The binder, a nanobody, covers a surface of loops and neighboring helix and strand residues on a universal stress protein from Halobacteria. The patch mixes charged side chains with aromatic and aliphatic ones. All structures and binding effects here are computed, not measured.

Target sequence: MYPVLVAVDRSETRARHQAEFVAGLPNATSEVEATVLYVFPHQDYSGAPQHAFEEIEAAVAAADTLEAAGVPVNRVAEGGEVASTILEHAAEVDAEMIVLGGRKRSGVAKVLMGSTAMDVLVSAERPVTVTG

Starting binder: EVQLVESGGGLVQPGGSLRLSCAASGFTMSDYAMAWFRQAPGKEREFVAESRSVDVTFYGASVVGRFTMSRDDSKNTVYLQMNSLRAEDTAVYYCAAIDFESPDFEFEYWGQGTLVTVSS

Predicted starting complex, target first:
Amino acid sequence: MYPVLVAVDRSETRARHQAEFVAGLPNATSEVEATVLYVFPHQDYSGAPQHAFEEIEAAVAAADTLEAAGVPVNRVAEGGEVASTILEHAAEVDAEMIVLGGRKRSGVAKVLMGSTAMDVLVSAERPVTVTG
Amino acid sequence: EVQLVESGGGLVQPGGSLRLSCAASGFTMSDYAMAWFRQAPGKEREFVAESRSVDVTFYGASVVGRFTMSRDDSKNTVYLQMNSLRAEDTAVYYCAAIDFESPDFEFEYWGQGTLVTVSS
């Protein structure tokens, strides 16, 4: 198995693009196990009912896209400091890759990242992919 | 120009109720996550509630079950109904907003705040 951590933010569009990238990996249905992680940046993550994964539209969109493609998915929602929580979960599942979303700017041939994606890139000790 | 203006703060007795409003202008609220935060004197700012839609709202552990956030996208206004108020709820309450398409997690726009004092 090839564990992949997909860290999604509030954007359903970005989350879908991240999931499509993972679903397009070679042998994704037979080799890839995806974890879709949403991090609530509020340090008051208190429990399942009010922070349920299923209430996070972007996270559900990513998970549904992967499942529809036949990729096994673990659904995780957690509160905390965003970059460190992403890195901790990547270590917990021994991810071969972390997948983050970036923001395209119209008319520019490059992807812009938010501060969280930059923090993960600087600190990660495993491959990081930023989808555009 | 984006503006957020809170109102409805005041003095209330423990166990009482208060309703805060935040009027927004300069953006279409249905494209935004809206939130309430609070800051008590000498403390760091604390998350209170976040609304993603009329049906999807998240709450901080210290207020869940007592506070209800709602939004009216047609009026560009969000509300915070605060019930069973306690002395520890005394704080300046801030309205905040961020575009759903922002790649940042930190809220971008902030109001000036409205003071809530809960005292016997």

Numbering is sequential along each chain, not an antibody scheme. Each mutant is made from the baseline, the best binder so far.

## Mutant 1

Does E50->W/S102->Q/P103->T weaken predicted binding? Binder E50 forms a salt bridge with target R10 and a hydrogen bond with target H42. In CDR3, S102 makes a backbone hydrogen bond to target R14, and P103 rests against target R103 and G114.

Result: Yes, predicted binding is far weaker, with no reliable pose. Losing the salt bridge may contribute, but no substitution is isolated.

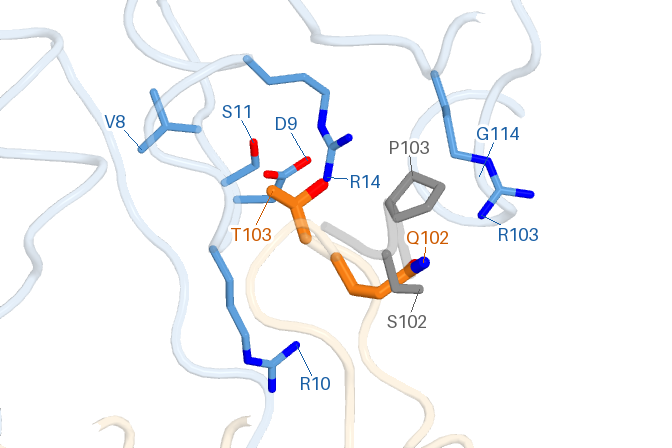
P103->T and S102->Q overlaid on the earlier pose, with old side chains gray, new ones orange and target residues, including R14, R103 and G114, blue. Only one of the repeated predictions is pictured each time, with dashes for its possible hydrogen bonds; a bond that most other predictions lack is treated as absent in the text.

## Mutant 2

Assume E50->Q/F100->W/F105->V is introduced. Is binding predicted to drop? All three binder residues contact target R10, and F105 also lies against target D9, P41, V82 and T116.

Result: Yes, it is predicted to drop steeply, and placement is uncertain. Glutamine lacks the charge that pairs with arginine, and the resized hydrophobic side chains may fit poorly.

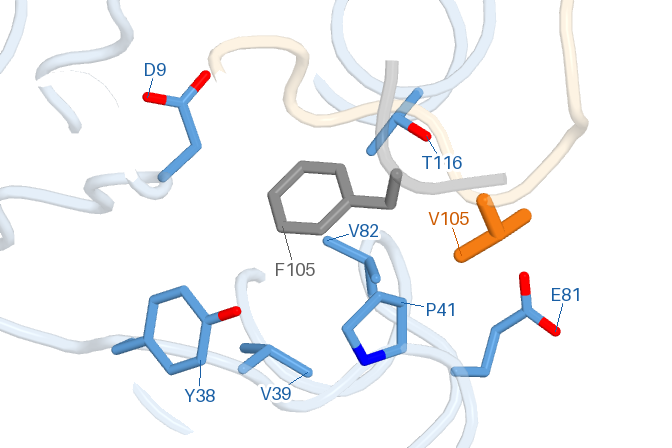
F105->V near target D9, P41, V82 and T116.

## Mutant 3

Is the Y59->Q/S102->R/D104->S variant predicted to bind more tightly than the baseline? Binder Y59 grazes target Q50 and H51, S102 hydrogen-bonds to target R14, and D104 to target R10 and S115.

Result: No; modelled binding is much weaker, without a settled pose. Removing an acid and adding a base plausibly suits this arginine-rich region badly.

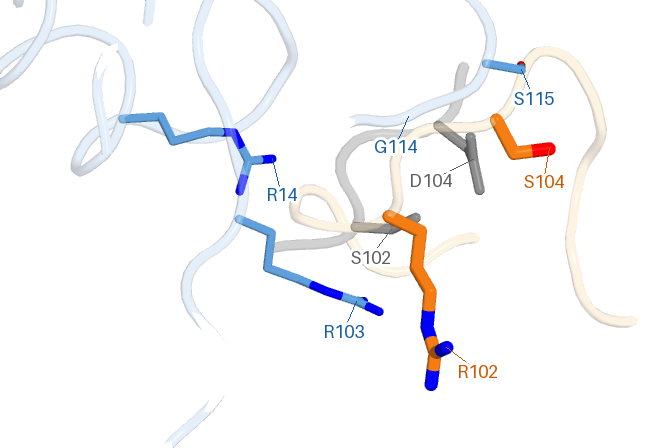
D104->S and S102->R overlaid on the earlier pose, near target R14, R103 and S115.

## Mutant 4

Does modelled binding survive V56->P/P103->F/F105->L intact? Binder V56 brushes target E55, P103 meets target R103 and G114, and F105 covers the patch around target P41 and V82.

Result: No, it is predicted to weaken greatly, leaving the contacts unclear. Adding a proline to CDR2 and removing one from CDR3 could reshape both loops.

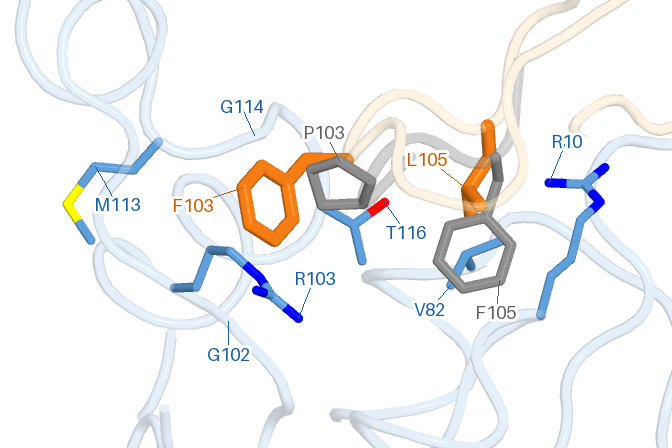
P103->F and F105->L near target V82, R103, G114 and T116.

## Mutant 5

Before R52->W/V56->R/D99->E goes on an order sheet, is it expected to hurt binding? Binder R52 hydrogen-bonds to target Y38 but presses against the like-charged target R10. V56 skims target E55, and D99 has no lasting contact.

Result: No, it is predicted to help, and this becomes the baseline. W52 packs against target R10, Y38 and I56. R56 hydrogen-bonds to the backbone of target E55 and forms a salt bridge with target E57, while E99 stays unengaged. Relieved repulsion and the new charge pair probably share the credit.

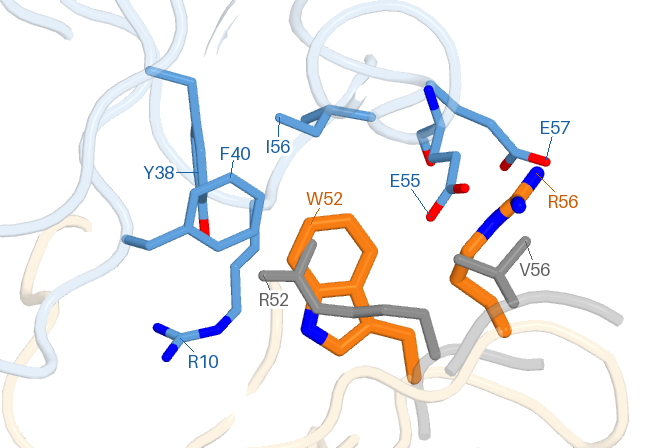
R52->W and V56->R with target R10, Y38, E55, I56 and E57.

## Mutant 6

Is E106->D predicted to make this a weaker binder? Binder E106 has no steady partner on the target.

Result: No, predicted binding is about the same. D106 finds no partner either, which may explain the indifference. The substitution is not kept.

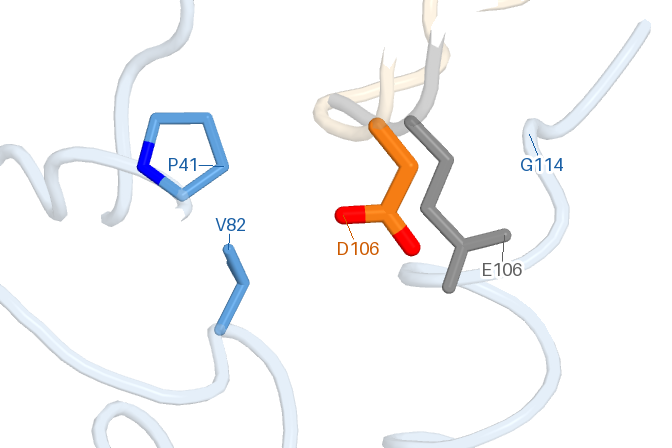
E106->D with target P41, V82 and G114.

## Mutant 7

Assume E50->D/F58->L/E106->W is introduced. Is binding expected to fall? Binder E50 engages target R10 and H42, F58 lies against target F40 and E55, and E106 is free.

Result: Yes, it is expected to fall sharply, with no dependable pose. Aspartate keeps the charge but may lack reach, and leucine gives up aromatic packing.

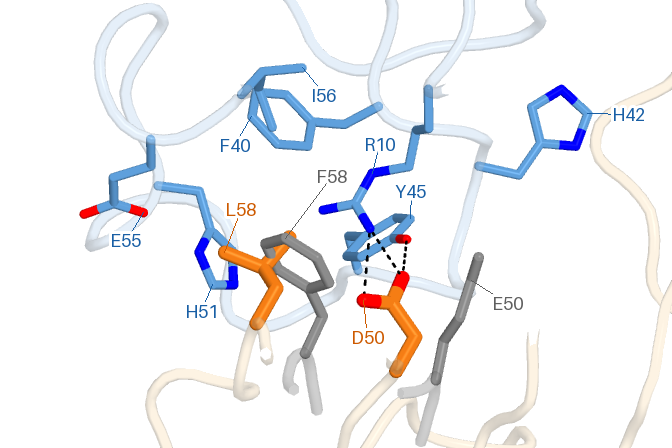
F58->L and E50->D near target R10, F40, H42 and E55.

## Mutant 8

Is the W52->R/F100->L/P103->L variant expected to bind more tightly than the baseline? Binder W52 contacts target R10, Y38 and I56, F100 also leans on R10, and P103 lightly touches target D9, R14, G101 and R103.

Result: No, computed binding is essentially unchanged, so the baseline stays. The pose differs, however: R52 hydrogen-bonds to target G114 and T116, L100 meets target P41, and L103 nestles against target A7, V8, D9, I86 and T116. These contacts may offset those lost.

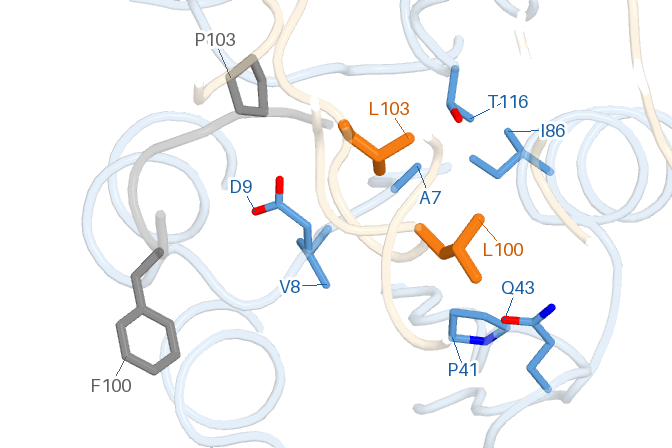
P103->L and F100->L with target A7, V8, D9, P41 and I86.

## Mutant 9

Does computed binding survive F58->A/I98->Q/D104->Y? Binder F58 rests on target F40 and E55, I98 grazes target R10, and D104 hydrogen-bonds to target S115.

Result: No, predicted binding weakens severely, and no clear pose emerges. Losing the ring at 58 and replacing a small acid with a bulky aromatic at 104 are both plausible causes.

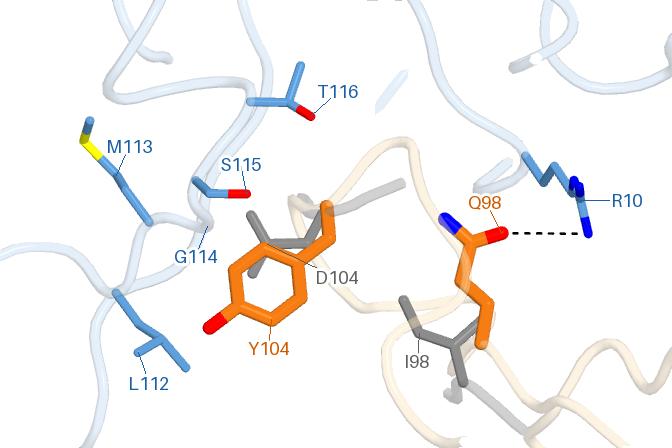
D104->Y and I98->Q near target R10, G114, S115 and T116.

## Mutant 10

Before Y59->F/I98->V/F105->P is ordered, is binding expected to suffer? Binder Y59 brushes target Y45, and I98 target R10. F105 covers target D9, P41, V82 and T116 and makes a backbone hydrogen bond to R10.

Result: No, predicted binding improves, and all three carry forward. F59 gains a backbone hydrogen bond to target H51, and binder F47 now meets target Y45. V98 still only grazes R10, while P105 retains target R10, P41 and V82. Proline may stiffen CDR3 helpfully; a large ring at 105 appears dispensable.

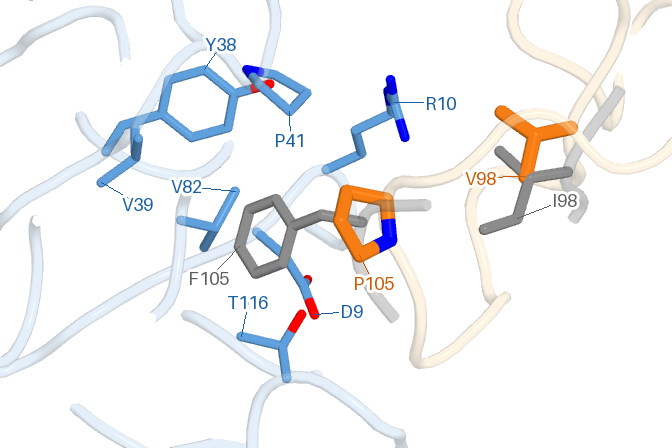
F105->P and I98->V with target R10, P41 and V82.

## Mutant 11

Does F58->Q/F59->L/D104->S weaken predicted binding? Binder F58 contacts target F40, H51 and E55, and F59 has its backbone bond to H51. D104 sits against target G114 and hydrogen-bonds to target S115.

Result: Yes, modelled binding is far weaker, and the pose is unreliable. Lost aromatic packing at 58 or lost carboxylate hydrogen bonds at 104 could be responsible.

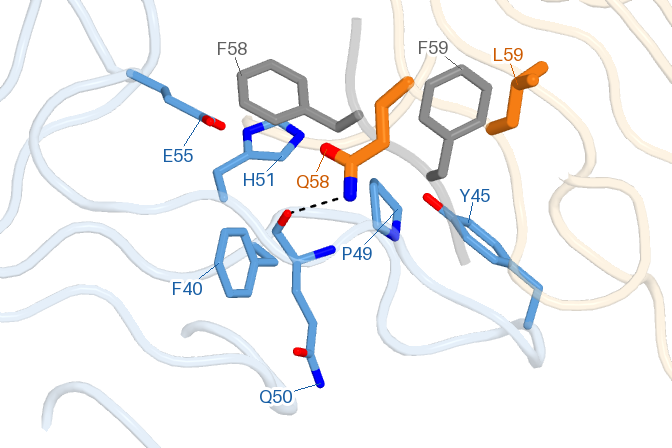
F58->Q and F59->L near target F40, H51 and E55.

## Mutant 12

Suppose A33->G/F100->Y/S102->D is introduced. Is binding predicted to drop? Binder A33 skims target R10, F100 packs against it, and S102 makes a backbone hydrogen bond to target R14.

Result: Yes, a large drop is predicted. With no trustworthy pose, the contacts cannot say why.

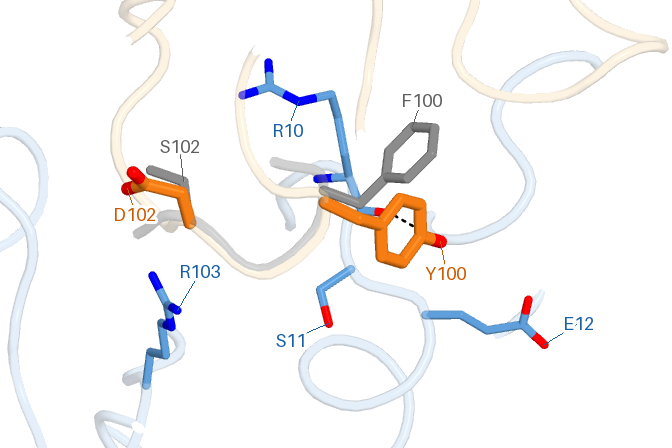
F100->Y and S102->D near target R10, S11, E12 and R103.

## Mutant 13

Is the E108->D variant predicted to bind more tightly than the baseline? Binder E108, in CDR3, makes no persistent target contact.

Result: Yes, it is predicted to bind more tightly and becomes the baseline. D108 has no steady contact either. Elsewhere, binder F58 gains target I56, and a backbone hydrogen bond to target R10 passes from P105 to F100. Binder F47 loses target Y45, and P103 loses target G114. The effect seems indirect, perhaps through loop shape.

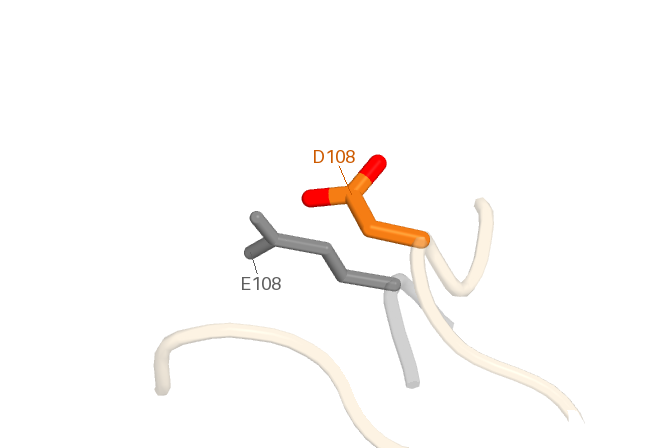
E108->D, with no target residue close enough to draw.

## Mutant 14

Does modelled binding come through F58->Y/E99->D/E106->Y intact? Binder F58 lies against target F40, H51 and I56. E99 now has a backbone hydrogen bond to target R10 and a salt bridge with target R103, while E106 grazes target S115.

Result: No, computed binding weakens greatly, with no convincing pose. The shorter acid at 99 may miss its partner, or either tyrosine may crowd the interface.

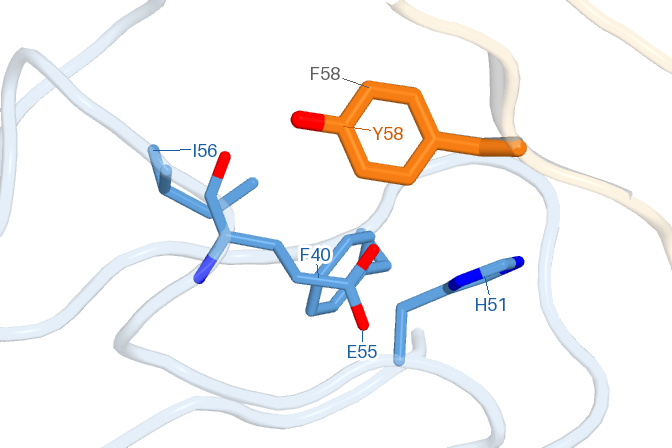
F58->Y overlaid on the earlier pose, near target F40, H51, E55 and I56.

## Mutant 15

Before M29->F/F59->Y/F107->Y is ordered, is it expected to hurt binding? Binder M29, in CDR1, has no steady contact, F59 makes a backbone bond to target H51, and F107 rests on target H42.

Result: No, it is predicted to help, and all three are kept. F29 remains unengaged, and both tyrosines keep their predecessors' partners, so the contacts do not explain the gain.

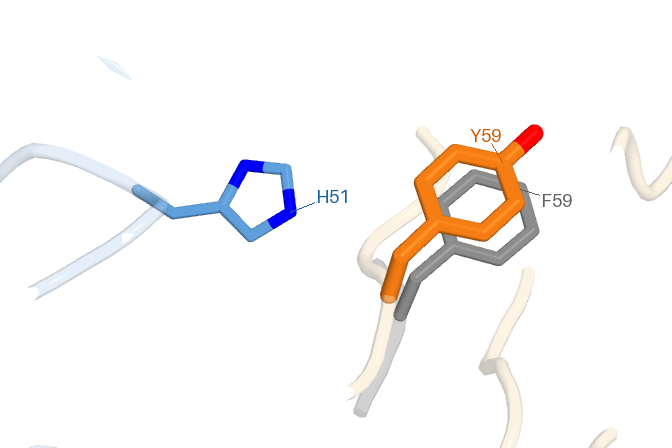
F59->Y beside target H51.

## Mutant 16

Is F100->Y predicted to make this a weaker binder? Binder F100 packs against target R10 and makes a backbone hydrogen bond to it.

Result: Yes, predicted binding is weaker, and the baseline stays. Y100 keeps those contacts and adds a hydrogen bond to the R10 backbone, while binder Y59 gains a backbone bond to target Q43. The contacts do not explain the loss, though stripping water from the hydroxyl may cost more than it returns.

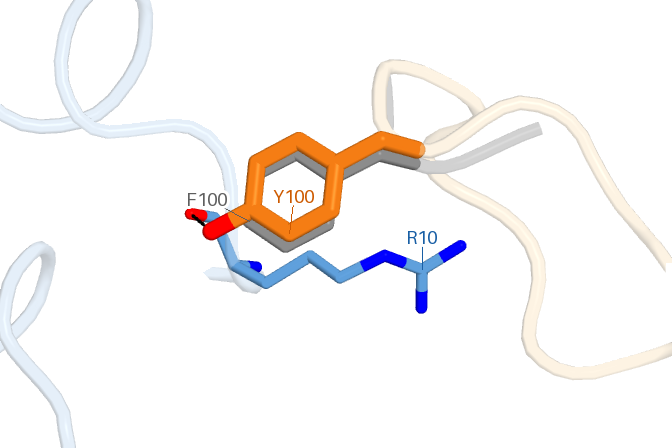
F100->Y beside target R10.

## What does this target want from a binder?

The best design is mutant 15, predicted to bind far better than the start.

Final binder: EVQLVESGGGLVQPGGSLRLSCAASGFTFSDYAMAWFRQAPGKEREFVAESWSVDRTFYGASVVGRFTMSRDDSKNTVYLQMNSLRAEDTAVYYCAAVEFESPDPEYDYWGQGTLVTVSS

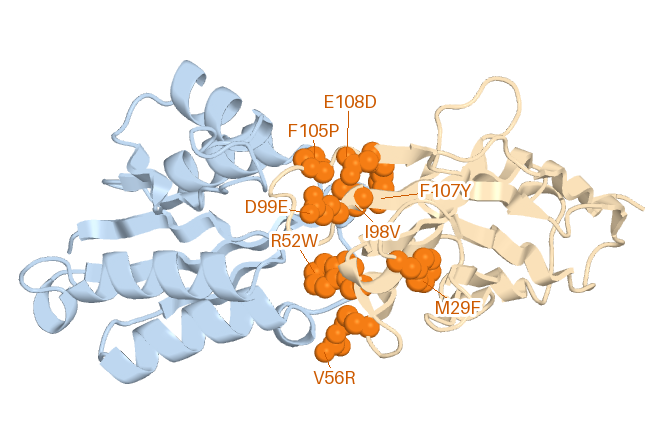
The final complex, with the target pale blue, the binder pale orange and side chains that differ from the start as orange spheres.

The predictions favor surrounding target R10 with aromatic side chains, binder W52 and F100, and with backbone hydrogen bonds from CDR3. They also favor complementary charges: binder E99 with target R103, E101 with target R14, and R56 with target E57. A small acid at binder 104 hydrogen-bonds to target S115 and T116.

For packing, they favor phenylalanine at binder 58 against target F40, H51 and I56, and compact P105 against target P41 and V82. Binder aromatics F37, F47 and Y107 gather around target H42. Away from the target, aspartate is preferred to glutamate at 108.

The predictions argue against tyrosine at binder 100, despite its extra hydrogen bonding. They also discourage replacing binder E50, F58, S102 or D104, although every such loss involves other substitutions, so the blame cannot be assigned singly.